Client: My target is a hydrogenase maturation protease from Cyanophyceae: MILIIGYGNPIRGDDGIGQAVIAEVEQWNLANVRSQSLHQLTPEIAAEMAEVETVIFVDAGLEGDTVNIISLEPLPSDLFNWGHSLNPRSLLSLTQFLYQKSPQAWLIAIPGENFELSETLSQKALNGIQEALKIIQNLINKT

My starting antibody Fv is: VH: QVQLVQSGAEVKKPGASVKVSCKAFGYIPPLFLIHWVRQAPGQGLEWVGWILFEYGLTNYAQKFQGRVTMTRDTSISTAYMELSRLRSDDTAVYYCARADGDNHALDIWGQGTMVTVSS VL: DIQMTQSPSSVSASVGDRVTIACRASESIDNWLNWYQQRPGKAPQLLIYAFSNLHSGVPSRFSGSGSGTDFTLTINSLQPEDFATYYCQQYDGGHTTFGGGTKLEIK

This is the structural model for those sequences.
Amino acid sequence: MILIIGYGNPIRGDDGIGQAVIAEVEQWNLANVRSQSLHQLTPEIAAEMAEVETVIFVDAGLEGDTVNIISLEPLPSDLFNWGHSLNPRSLLSLTQFLYQKSPQAWLIAIPGENFELSETLSQKALNGIQEALKIIQNLINKT
Amino acid sequence: QVQLVQSGAEVKKPGASVKVSCKAFGYIPPLFLIHWVRQAPGQGLEWVGWILFEYGLTNYAQKFQGRVTMTRDTSISTAYMELSRLRSDDTAVYYCARADGDNHALDIWGQGTMVTVSS
Amino acid sequence: DIQMTQSPSSVSASVGDRVTIACRASESIDNWLNWYQQRPGKAPQLLIYAFSNLHSGVPSRFSGSGSGTDFTLTINSLQPEDFATYYCQQYDGGHTTFGGGTKLEIK
């Protein structure tokens, strides 16, 4: 089972990239893939992450011109001090703390250029989304 | 060092609810997980559930699903366990305890709260 | 949930004796097993975490061992303060289960 999480604020232009990727992935109708679209990450996701073998996070990147894929590892428990903020790495650490599970985890950061109040994605974002979908398909096809 | 101090004993009738408090004194770390454990008279320990203090995330034993609610108030460093539709077999001492590390060893315990359910 | 079976339910022993208490899980656990001592009228106290590690301040006469489904607590040379009830506890998949307890009584 693979869990794909796209997150960001869809009324903030390219910050809606993660949710747009999820909308496309849902059209694939793959039995071994679950997908979830969120405005922001929440601690309840740790329970879902504990039930899967692989988790793929998708969000907008702040800089650069290329889609980046990053392998994530949990932090050692003695370095865990996140306050109130949750990001993919802190969620992975929380999953390990609460459930003794550490799925394989990836972050796909898709470059954006416009984060103003808008429901419209830039052409740069649309191009990055297409590239990310190919990357996601390749990750799903690896066993 | 954290210390856990619980609310006083309660006597309830069947069908009522009870809410037990657990106040933390001292430094509270970001990953502060409180377990609730009960012990009926002359019986063993029974897990009720836990609450992750920072986020209010909960997990309950299957036996208590639908009857237990765990909450917290971060402003007064206090966790709560509420048990509804009480029965006579809910008569027990209810403990709060802090979980430490990935093994969830309960290294700090409250003094316990006796809840008696009788008609 | 995983079931924890603890044996014996009670044991009668003298100061200086060696006592072994067993705890069996219904399925294999990854050594996430803890042991507690409870004196009459008191809250439980952590003795051993992660099956074999002594908690701070616990005397060296206590030891834990085991793996998979079978775990033991051993008390070498019992002292008067060791007469209490002992519980094992596992934590796995977000859930805790306790053993039924072993009451250690003075003979």

How does it sit?

Consultant: Binder residues carry VH or VL here, the rest are the target's, and numbering is sequential along each chain. VH L31, L33, W50 and L52 cover a helical patch of target L94, F97, L98 and Y99. VH Y55 and L57 meet target P43, while VL W32 and Y91 flank target Q100. These structures and all binding effects, however plausible, are computed rather than measured.

Client: VL W32 rests against Q100. Should W32Y go into the affinity-maturation round?

Consultant: Yes; it is predicted to boost binding, and this candidate becomes the working design. Tyrosine keeps the Q100 contact, while VH contacts shift from F80 and N81 toward W82. The smaller ring may let the Fv settle differently.

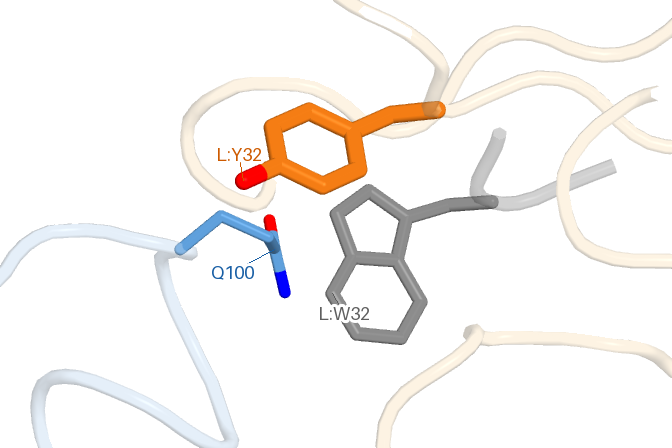
VL W32Y beside target Q100, with the old side chain gray, the new one orange and target residues blue. Here and below, any dashes link polar atoms that lie close in one sampled model; the description keeps to bonds found in a majority of the models.

Client: VL F51 has no consistent target contact. What happens to binding with F51A?

Consultant: It is expected to stay put, so phenylalanine remains. Alanine makes no lasting contact either, suggesting this position lies outside the interface.

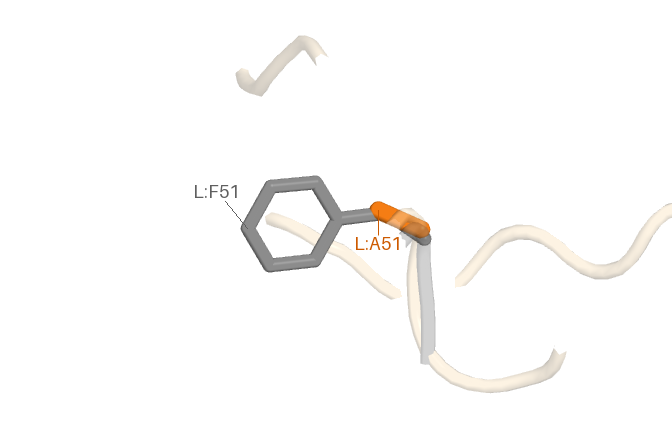
VL F51A, with no target residue near enough to draw.

Client: VH L57 lies against P43 and E44. Is the L57H candidate a stronger binder than the working design, or a weaker one?

Consultant: Neither; it is modelled as equivalent, and leucine stays. Histidine keeps E44, loses P43 and hydrogen-bonds to Y99, plausibly an even trade.

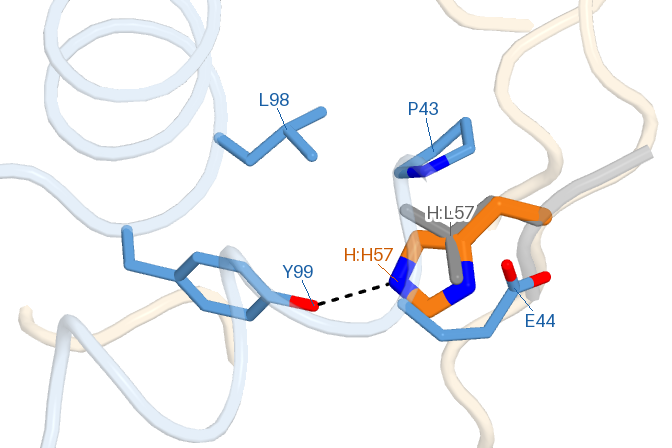
VH L57H with target P43, E44, L98 and Y99.

Client: VH L52 touches L98. Does L52D show enhanced affinity over the working design?

Consultant: No, predicted affinity is greatly diminished, so leucine stays. The candidate cannot be placed reliably on the target, leaving its contacts unknown. Burying a charge against a hydrophobic patch is probably costly.

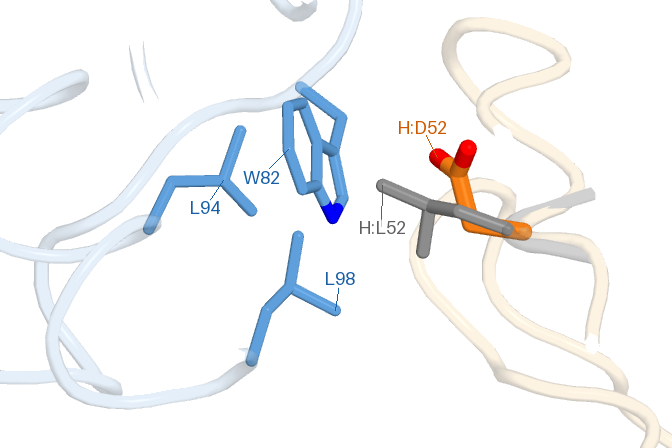
VH L52D overlaid on the earlier design's pose, with target W82, L94 and L98.

Client: VH G101 only grazes F97. Does G101K enhance binding?

Consultant: No, computed binding is essentially unaltered, and glycine stays. Lysine reaches F80, but VH D102 leaves F97 and VL D92 loses its salt bridge to target K101. The gains and losses may cancel.

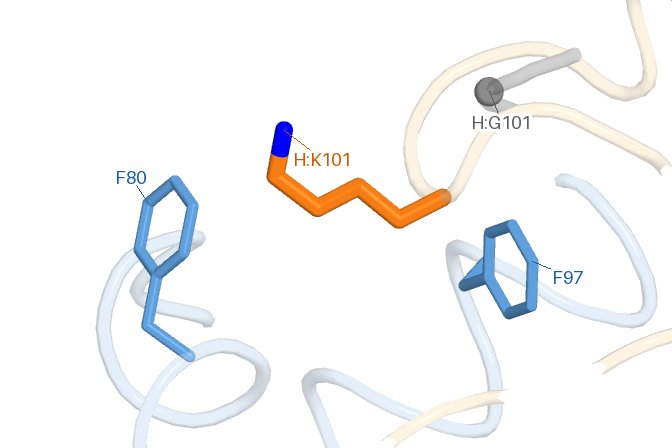
VH G101K with target F80 and F97.

Client: Given that salt bridge from VL D92 to target K101, should D92N go into the maturation round?

Consultant: It is optional; predicted binding seems unaffected, and aspartate stays. Asparagine gives up the bridge and merely brushes Y99 and Q100, while VH H104 gains contacts with F97 and L98. Either those compensate or the bridge is worth little.

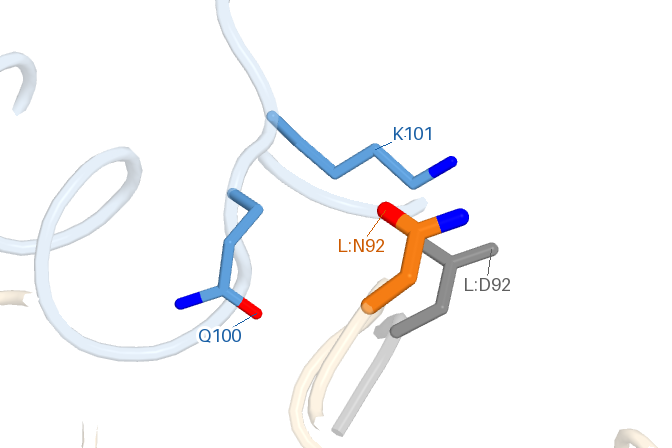
VL D92N with target Q100 and K101.

Client: VH E54 hardly reaches G83. What happens to binding with E54I?

Consultant: It is predicted to go up, so this mutation joins VL W32Y in the working design. Isoleucine sits against G83, VH Y55 gains L94, and VH H104 meets L98 and hydrogen-bonds to the F97 backbone. A nonpolar side chain probably settles against this target loop more easily than a carboxylate, which prefers water.

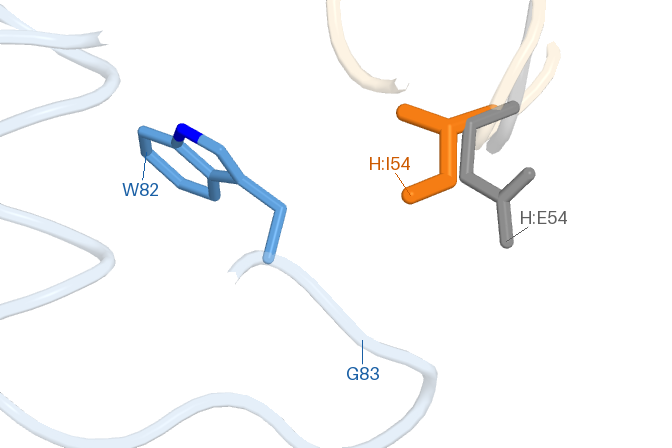
VH E54I with target W82 and G83.

Client: VH Y55 contacts P43, L86 and L94 and hydrogen-bonds to the G83 backbone. Is the Y55F candidate stronger or weaker?

Consultant: Neither; it is predicted to bind equivalently, and tyrosine stays. Phenylalanine loses the hydrogen bond but keeps the packing and adds W82, so the ring seems to matter more than the hydroxyl.

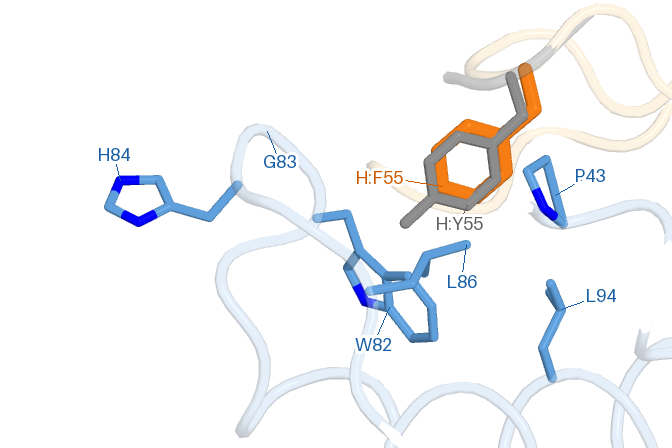
VH Y55F with target P43, W82, G83, H84, L86 and L94.

Client: VH G101 still just skims F97. Does G101Q show enhanced affinity?

Consultant: No, modelled affinity is diminished, so glycine remains. Glutamine only brushes F80 and F97, while VH Y55 loses G83 and L94, and VH H104 loses L98. It may disturb its neighbours without the packing that lysine offered in the earlier working design.

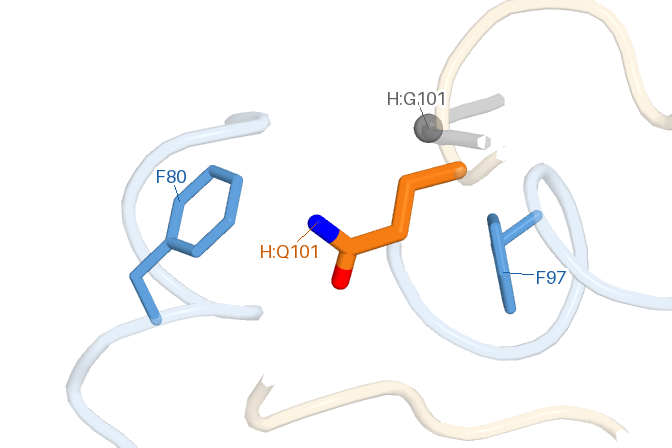
VH G101Q with target F80 and F97.

Client: VL Y32 leans on Q100. Does Y32D enhance binding?

Consultant: No, it reduces predicted binding, and tyrosine stays. Aspartate hydrogen-bonds to Q100, but the ring's packing is gone and VH H104 loses L98 and Q100. Taken with tryptophan, this suggests a preference for a medium-sized aromatic.

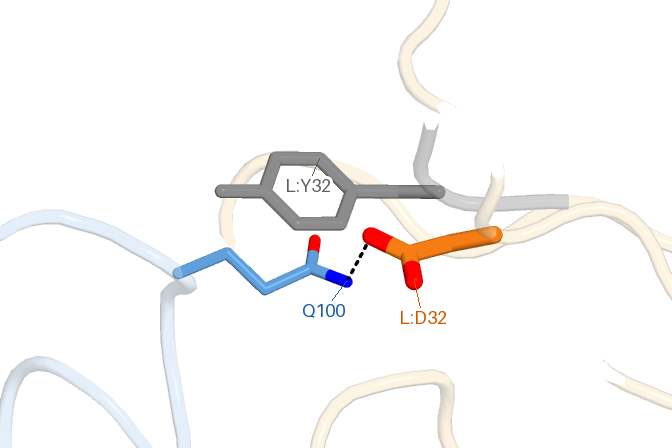
VL Y32D with target Q100.

Client: VH W50 covers L98 and Y99. Should W50L go into the maturation round?

Consultant: No; it is expected to undermine binding. Leucine makes no persistent target contact, probably because it cannot span the gap the indole fills.

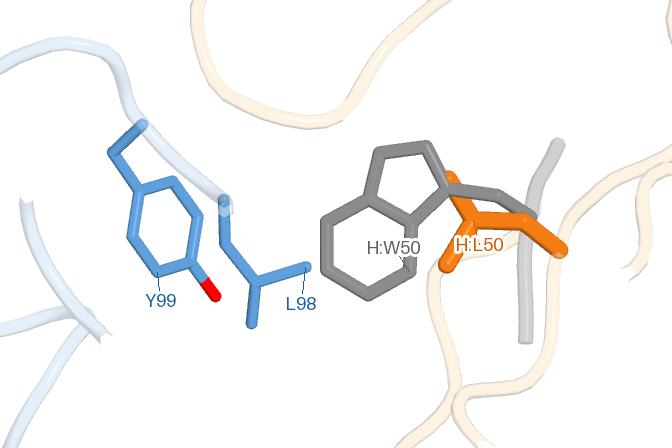
VH W50L with target L98 and Y99.

Client: Returning to VH L52, which rests on L98, what happens with L52Y?

Consultant: Computed binding goes down, so leucine stays. Tyrosine touches L94, F97 and L98, but VH L33 loses L98 and VH Y55 loses its bond to G83. The ring seems to gain its contacts by crowding its neighbours.

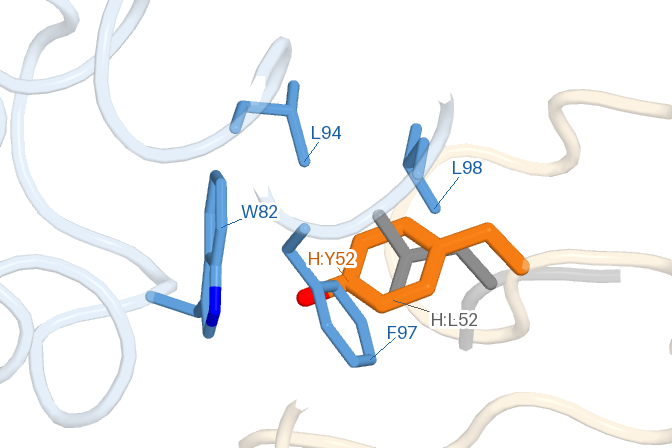
VH L52Y with target W82, L94, F97 and L98.

Client: VL Y91 sits against Q100. Is the Y91W candidate a stronger binder or a weaker one?

Consultant: A weaker one, by prediction, and tyrosine remains. Tryptophan adds L98 and a hydrogen bond to Q100, but VH L52 and VH H104 lose L98, and VH W50 loses Y99. It may compete for surface that VH already covers.

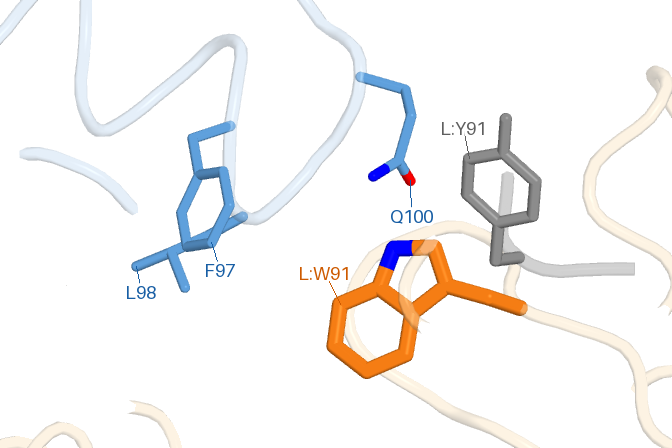
VL Y91W with target F97, L98 and Q100.

Client: VH L33 nestles against F97 and L98. Does L33F show enhanced affinity?

Consultant: No, predicted affinity is diminished, so leucine stays. Phenylalanine touches the same pair, while VH H104 loses L98 and its hydrogen bonds to Q100 and the F97 backbone. The extra bulk probably displaces that histidine.

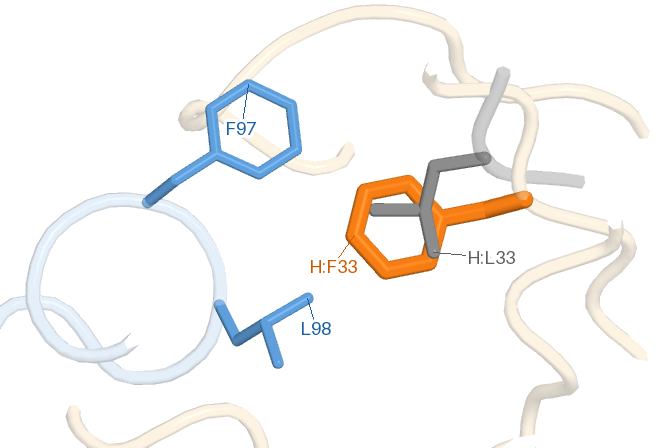
VH L33F with target F97 and L98.

Client: Which design comes out best overall?

Consultant: The one carrying VL W32Y + VH E54I. It is predicted to bind far better than the start, with a confidently modelled interface: VH: QVQLVQSGAEVKKPGASVKVSCKAFGYIPPLFLIHWVRQAPGQGLEWVGWILFIYGLTNYAQKFQGRVTMTRDTSISTAYMELSRLRSDDTAVYYCARADGDNHALDIWGQGTMVTVSS VL: DIQMTQSPSSVSASVGDRVTIACRASESIDNYLNWYQQRPGKAPQLLIYAFSNLHSGVPSRFSGSGSGTDFTLTINSLQPEDFATYYCQQYDGGHTTFGGGTKLEIK

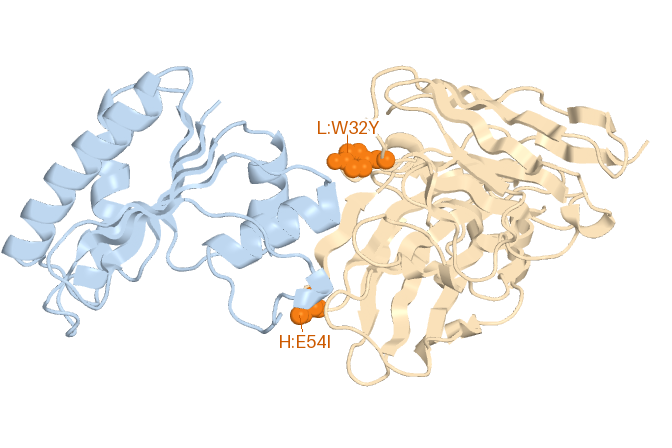
The whole final complex, target pale blue and binder pale orange, with VL W32Y and VH E54I as orange spheres.

Client: So what does this target want from a binder?

Consultant: The predictions favor a closely fitted hydrophobic surface over target F97, L98 and Y99, with leucines at VH 33 and 52 and tryptophan at VH 50. They also favor nonpolar isoleucine at VH 54 against G83, an aromatic ring at VH 55 across P43, L86 and L94, and tyrosines at VL 32 and 91 around Q100. VL 51, VL 92 and VH 57 each tolerate the one substitution tried, while VH 101 accepts lysine but not glutamine.

They argue against aspartate at VH 52 or VL 32, against shrinking VH W50, and against enlarging VH L33, VH L52 or VL Y91. Judge a new contact by what it costs the neighbouring residues.